Client: A phenylalanine sits on a loop of my target, a thioredoxin-dependent peroxiredoxin, and my minibinder is designed to lie across it.

The target: MLKVGSELPDIETIDHNGNKINLRDFIGKPTVIYFYPMDDTPGCTKEACSFRDNIDKFKGVNIVGVSTQGVESHQKFIKKYNLNFTLIADKDKKVCKKFGVLKPSGFAKRTTFIFDEKGILRFVFPEVNPEGHAEEVLDKLKELKLLKS

The starting binder: SEEIEKIIELLRAARDFLIEAGIDGDLSEAEAIRYLERLKIMQQILEKYLKENYDKLSEEIIEDMREQLEIMEFYMNNLEEYLEEVNQ

This is the structural model for those sequences.
Amino acid sequence: MLKVGSELPDIETIDHNGNKINLRDFIGKPTVIYFYPMDDTPGCTKEACSFRDNIDKFKGVNIVGVSTQGVESHQKFIKKYNLNFTLIADKDKKVCKKFGVLKPSGFAKRTTFIFDEKGILRFVFPEVNPEGHAEEVLDKLKELKLLKS
Amino acid sequence: SEEIEKIIELLRAARDFLIEAGIDGDLSEAEAIRYLERLKIMQQILEKYLKENYDKLSEEIIEDMREQLEIMEFYMNNLEEYLEEVNQ
């Protein structure tokens, strides 16, 4: 698993619109990268909706979700639940492998990483309970002095 | 071991099927019946392997199997509700 103090990986990937991006494009703002097993399942939906409902409290912070499904799945998930943040389509599993969150099945572990504005990993939630997770992340961002209120 | 490798291959196959079943939102009645039948079979197989190999499996594999069983149950319930509505 990626360790505290590590830099944001230099990985090209694809966002939910099919656009080519690099994870280091998020440098400049604190960035929350959360991994989840699968679009449109109860835990994953609860977690995504929690971030959606609290998005205005993450002002100045990037929120990024990652699963091993493709752009088409993410588009359906976003449309169904009116999600309002970036999802990464990690079909080739490169992002999950680099973060050390790929399960034997090929699903991602439910894990959340907090990077500061310089792209340095400050905290890891290694085993996330979807219930109340966005609030949990907000509290950690405040503790780390990464959240502007 | 050979048993653990078989279980990992089963987990990968089950994941691929769950992704296929979850993406296809415009299912015909016939497709829904086929997915439901396959889900029941896969659930039974995963439950059997989990029970028989519990002491040999890593916590990581056990958690992965349990998560897949949970997703299978969710899809099976949705398909059963759909099929009840279509047959009314």

Consultant: That is target F107. Binder helix 1 faces it and the neighbouring P104 and S105, while helix 3 runs past target K103, M38, T41 and P42. All structures and binding outcomes here are computed by a prediction model, not measured. Each trial changes the best binder so far, the incumbent.

Client: Is complex formation favoured or disfavoured by L to F at position 11, E to Q at 60 and I to V at 61?

Consultant: Disfavoured, in the prediction. The binder sits differently, and none of these positions keeps a steady contact. Binder L11 had rested on target S105, and E60 had met P104 and formed a salt bridge with K109, which neutral glutamine cannot do.

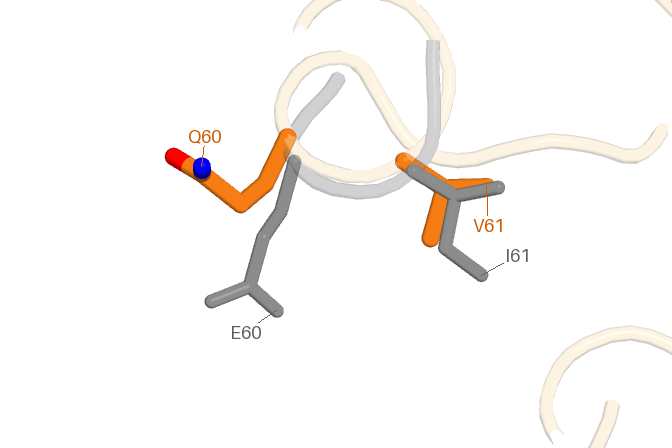
E to Q at position 60 and I to V at 61, old binder laid onto the new pose, with old side chains gray, new ones orange and no target residue (blue elsewhere) near enough to draw. Dashes in these pictures mark polar contacts in a single prediction; the text counts only contacts that most of the models share.

Client: With R to K at position 12, R to A at 15 and I to M at 19, would it lose grip?

Consultant: No, its predicted grip tightens. Binder K12 still touches target S105 but drops the hydrogen bond to the P104 backbone. A15 gives up arginine's bonds to target T68 and G106, yet stays against S105 and F107 and puts no positive charge near K93. M19 reaches F107 as well as Q69. Less repulsion and better packing may outweigh the lost bonds. This becomes the incumbent.

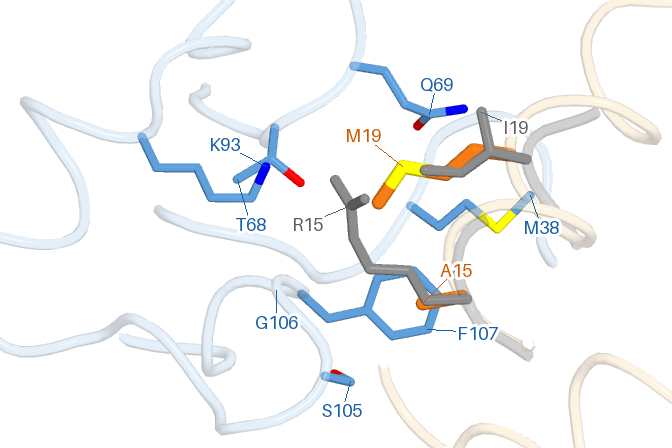
R to A at position 15 and I to M at 19, with target Q69, K93, S105 and F107.

Client: Is the variant with I to L at position 23, D to R at 24 and D to A at 64 a stronger or weaker binder?

Consultant: Much weaker, as modelled, and in another pose. Binder L23 moves from target E72, S73 and K76 to around M38 and F107, and R24 finds no steady partner. Alanine cannot replace binder D64's salt bridge to target K103 or its hydrogen bonds to S105, so an anchor is plausibly lost.

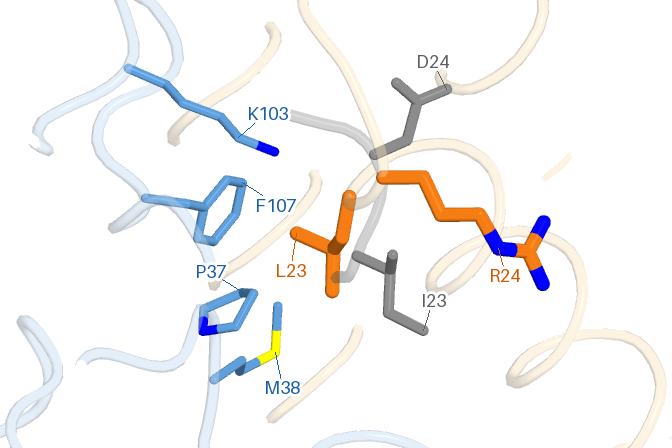
I to L at position 23 and D to R at 24, old binder laid onto the new pose, with target P37, M38, K103 and F107.

Client: How does complex formation respond to K to Y at position 12, Q to L at 68 and F to M at 74?

Consultant: It is predicted to be strongly disfavoured. Binder Y12 leaves target S105 for G106 and K93, hydrogen-bonding to the lysine. L68 still meets target F107, and M74 adds T41 to P42. These contacts do not explain so large a drop.

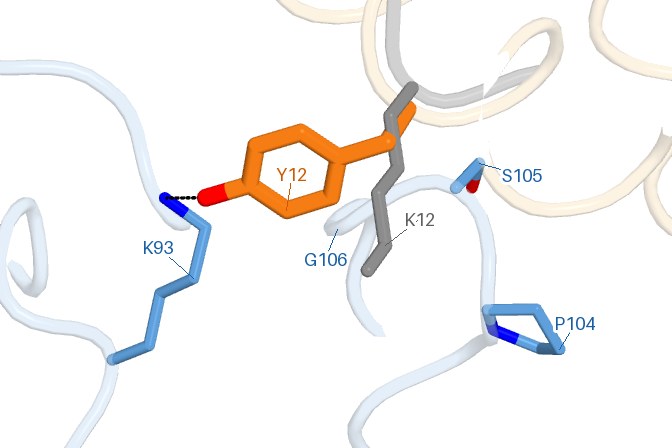
K to Y at position 12, with target K93, P104, S105 and G106.

Client: Would L to E at position 11, A to V at 15 and L to R at 18 loosen its grip?

Consultant: Yes, greatly, by the prediction, and no reliable pose emerges. These binder positions had lain against target S105, F107 and M38. Burying charges in place of leucines is probably costly, and branched valine may suit the helix less well than alanine.

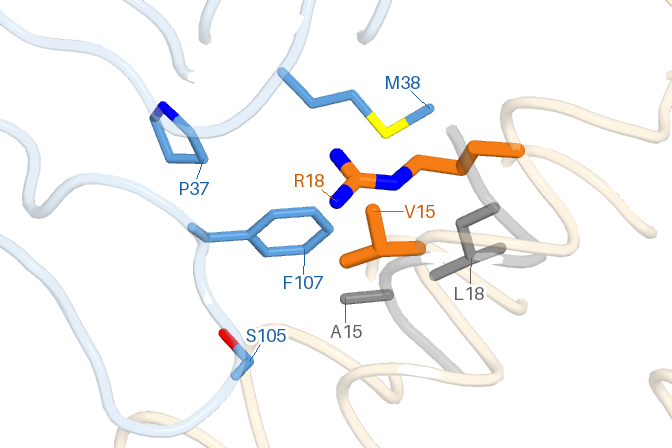
L to R at position 18 and A to V at 15, laid onto the incumbent's pose, with target M38, S105 and F107.

Client: Stronger or weaker with M to F at position 19, I to L at 61 and E to K at 63?

Consultant: Far weaker in the model, which cannot place the binder with confidence. Binder M19 had lain against target Q69 and F107, while I61 only grazed P104. Reversing the charge at 63 might have eased repulsion from target E127, but any benefit is hidden.

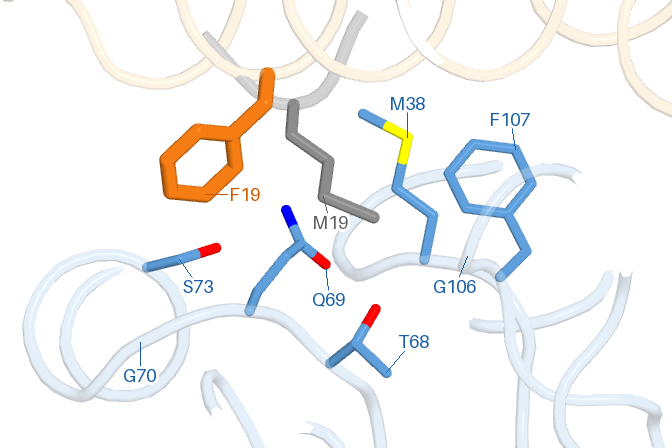
M to F at position 19, laid onto the incumbent's pose, with target M38, Q69 and F107.

Client: Do M to L at position 19 and I to F at 61 favour the complex?

Consultant: They are expected to disfavour it. Binder F61 gains a fuller contact with target P104, but the pose shifts. L19 moves to target D40, K76, F77 and K80, binder positions 11, 12 and 15 leave S105, and I8 and K12 now meet F107. Helix 1 seems to slide into a poorer fit.

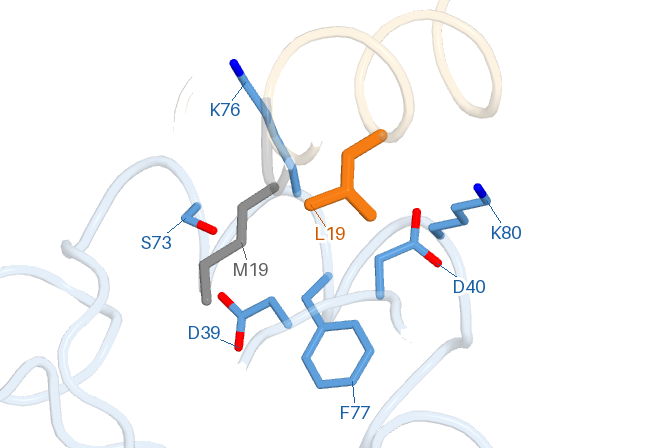
M to L at position 19, old binder laid onto the new pose, with target D40, K76, F77 and K80.

Client: Would it lose grip with G to N at position 22, I to T at 71 and Y to F at 75?

Consultant: Yes, the computed grip loosens. Binder N22 gains a hydrogen bond to the target D39 backbone, and F75 adds T41 to M38. But T71 only brushes target M38 and T41 and loses F107, while binder D64 loses its salt bridge. Threonine is probably too small and polar for that patch.

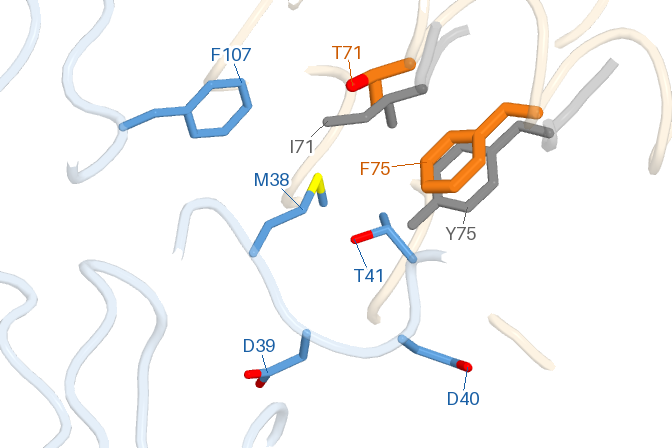
Y to F at position 75 and I to T at 71, with target M38, T41 and F107.

Client: Is it stronger or weaker with L to I at position 18 and M to Y at 19?

Consultant: Predicted to be much weaker. Binder I18 still touches target M38, while Y19 keeps Q69 but loses F107. A rigid ring may fit less well than flexible methionine, though isoleucine's branching could also matter.

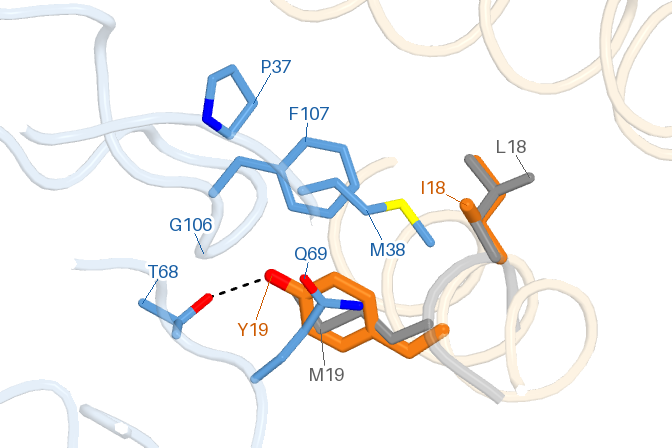
M to Y at position 19 and L to I at 18, with target M38, Q69 and F107.

Client: Is the complex favoured or disfavoured by I to V at position 8 and K to R at 12?

Consultant: Neither; predicted formation is about the same, and the incumbent stays. Binder V8 skims target P104 as isoleucine did, and R12 regains the hydrogen bond to its backbone. That suggests the earlier gain came mainly from position 15 or 19.

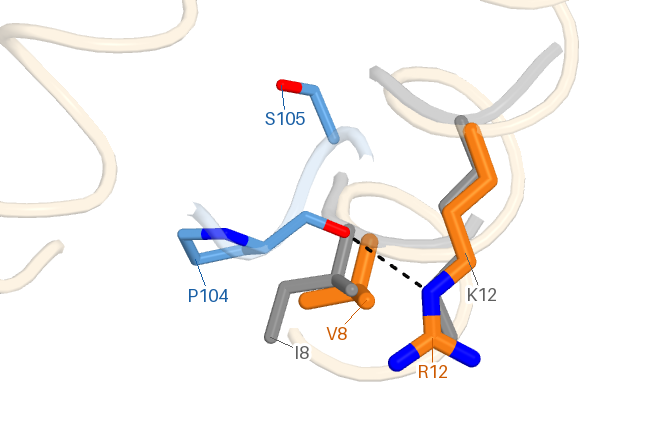
K to R at position 12 and I to V at 8, with target P104 and S105.

Client: What happens to its grip with I to E at position 23, D to F at 64 and E to Q at 67?

Consultant: The predicted grip loosens sharply, leaving no dependable pose. Binder D64 and E67 had both paired with target K103, and neither replacement is charged. E23 may also be repelled by target E72, which isoleucine had touched.

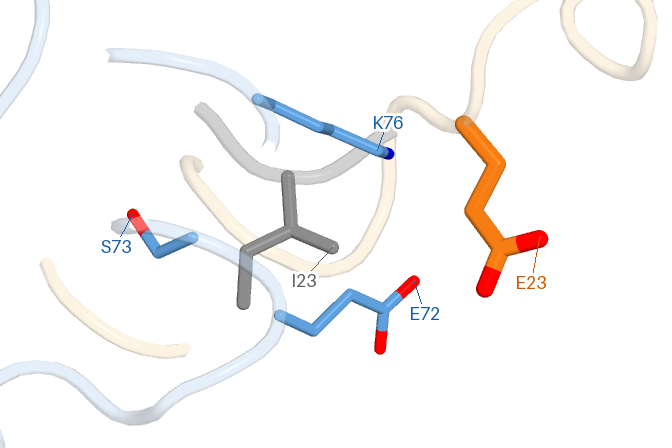
I to E at position 23, laid onto the incumbent's pose, with target E72, S73 and K76.

Client: Do I to T at position 61, E to V at 67 and Q to E at 68 make a stronger or weaker binder?

Consultant: A far weaker one, as computed. Binder T61 remains marginal. V67 touches target P37 and F107 but forfeits the salt bridge to K103, and E68 sets a charge against the F107 ring. Either could be costly.

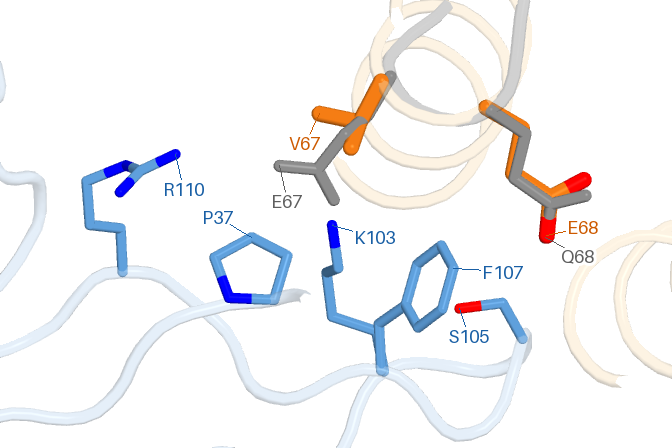
E to V at position 67 and Q to E at 68, with target P37, K103 and F107.

Client: Is complex formation favoured by M to L at position 19, E to T at 60 and E to Q at 63?

Consultant: No, it is heavily disfavoured in the model, and the pose is uncertain. Binder M19 had touched target Q69 and F107, E60 had touched P104, and E63 lay near E127. Again, removing the negative charge at 63 does not rescue a variant lacking M19.

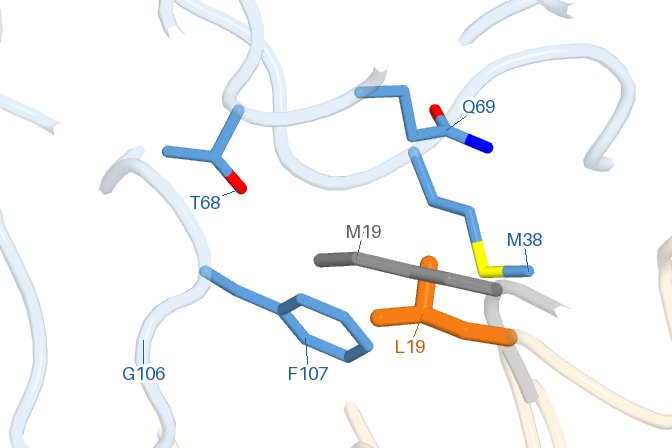
M to L at position 19, with target M38, Q69 and F107.

Client: Would D to E at position 24, E to K at 67 and I to V at 71 cost it grip?

Consultant: Yes, a great deal, according to the prediction. In a different pose, binder E24 pairs with target R110, K67 has no steady partner, and V71 keeps only M38. Lysine would likely repel target K103, and valine covers less surface than isoleucine.

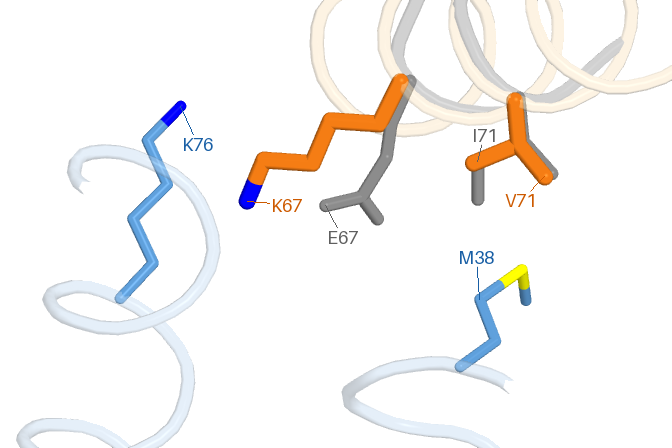
I to V at position 71 and E to K at 67, old binder laid onto the new pose, with target M38 and K76.

Client: Stronger or weaker with I to S at position 8, L to K at 11 and I to D at 71?

Consultant: Predicted to be far weaker, without a trustworthy pose. Nonpolar binder side chains facing target P104, S105 and the patch of M38, T41 and F107 all turn polar or charged. Aspartate at 71 looks especially hard to bury, though it is not tested alone.

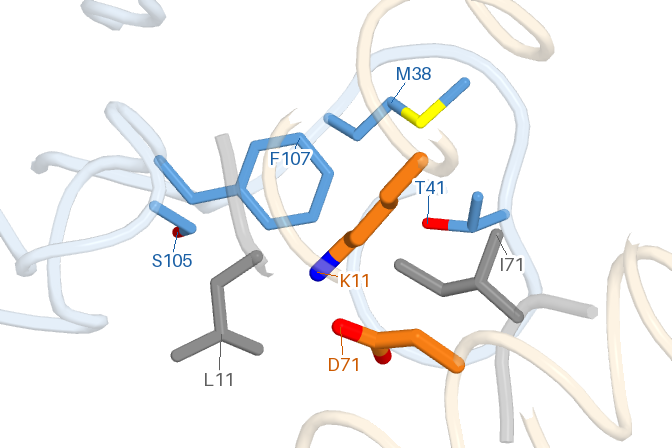
I to D at position 71 and L to K at 11, laid onto the incumbent's pose, with target M38, T41, S105 and F107.

Client: Do M to F at position 19 and F to H at 74 favour or disfavour the complex?

Consultant: They disfavour it, as modelled. Binder F19 keeps target Q69 and F107 and adds M38, and H74 stays on P42. The contacts give no clear cause, though more polar histidine may suit proline less well.

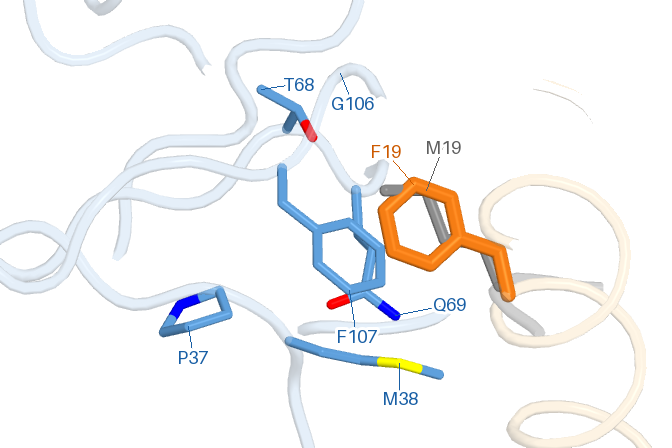
M to F at position 19, with target M38, Q69 and F107.

Client: With G to D at position 25 and I to F at 71, would it lose grip?

Consultant: No, its grip is expected to tighten. Binder F71 keeps target M38, T41 and F107 and extends to P37, and L18 now meets F107, although D64 loses its salt bridge. Binder D25 only grazes target K76, so the larger ring filling a nonpolar patch is the likelier cause. This is the new incumbent.

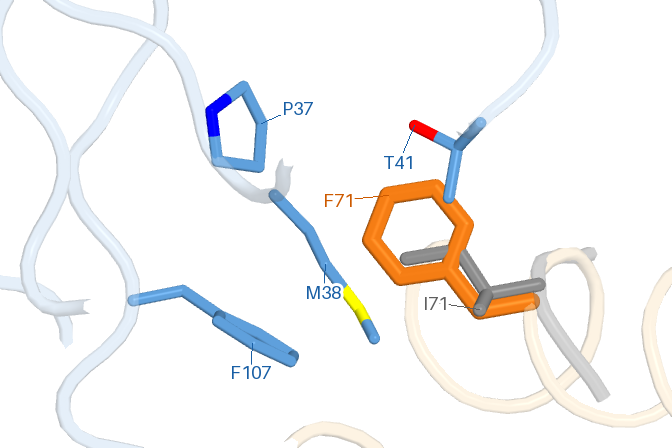
I to F at position 71, with target P37, M38, T41 and F107.

Client: Is it stronger or weaker with A to V at position 21, G to Q at 22 and I to A at 23?

Consultant: Stronger, in the prediction. Where glycine had no steady contact, binder Q22 lies against target M38 and hydrogen-bonds to Q69, S73 and the D39 backbone. A23 loses target S73 but keeps its backbone bond to K76, and V21 stays clear of the target. Binder D64 regains its salt bridge, while L18 leaves F107 and D25 nears E72. Glutamine's long reach to polar partners probably drives the gain, and all these changes carry forward.

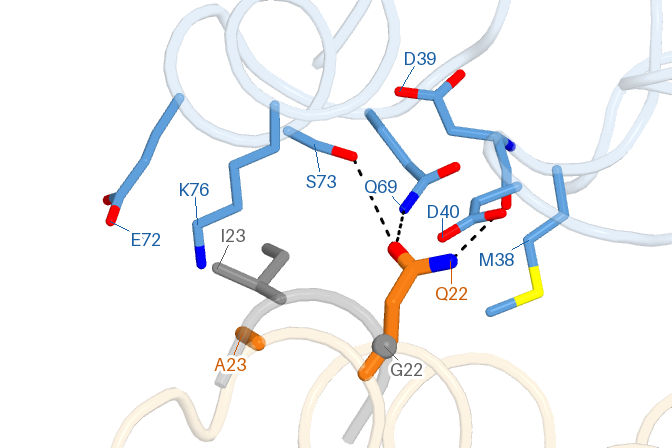
G to Q at position 22 and I to A at 23, with target M38, D39, Q69, S73 and K76.

Client: Is complex formation favoured or disfavoured by L to I at position 18, E to D at 60 and E to R at 67?

Consultant: Strongly disfavoured, as computed, with the binder repositioned. Binder I18 and D60 lose target M38 and P104. R67 pairs with target D40, close to the like charge of K80, instead of with K103. Charge reversal may again be dislodging helix 3.

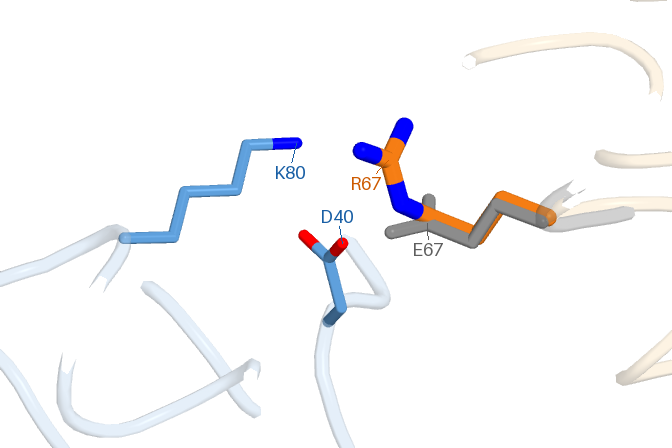
E to R at position 67, old binder laid onto the new pose, with target D40 and K80.

Client: Which design is best overall?

Consultant: The incumbent carrying K12, A15, M19, V21, Q22, A23, D25 and F71. It is predicted to bind far better than the start, with a confidently modelled interface.

Its sequence: SEEIEKIIELLKAAADFLMEVQADDDLSEAEAIRYLERLKIMQQILEKYLKENYDKLSEEIIEDMREQLEFMEFYMNNLEEYLEEVNQ

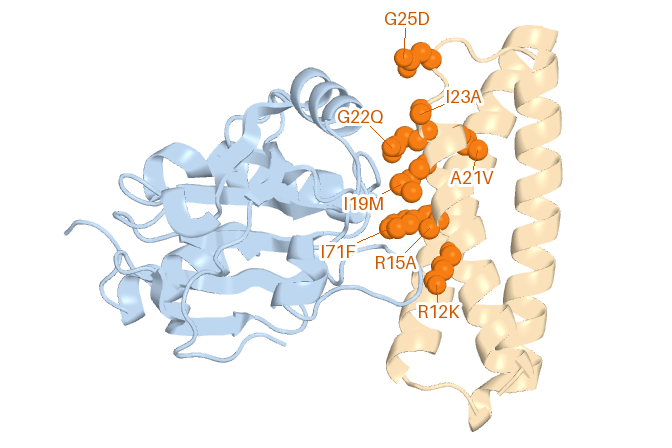
The whole final complex, target pale blue and binder pale orange, with side chains that differ from the start as orange spheres.

Client: What does this target want from a binder?

Consultant: The predictions favor nonpolar cover over target P37, M38, T41 and F107, from phenylalanine at binder position 71, leucine at 18 and methionine at 19, with phenylalanine at 74 against P42. Facing target S105, they favor leucine at 11, a small residue at 15 and either lysine or arginine at 12. Binder acids at 64 and 67 pair with target K103, and glutamine at 22 reaches D39, Q69 and S73.

Avoid charges in the nonpolar contacts, smaller or polar residues at 71, leucine or rings at 19, and loss of the acids facing target K103. Because the changes come in groups, each preference is an inference.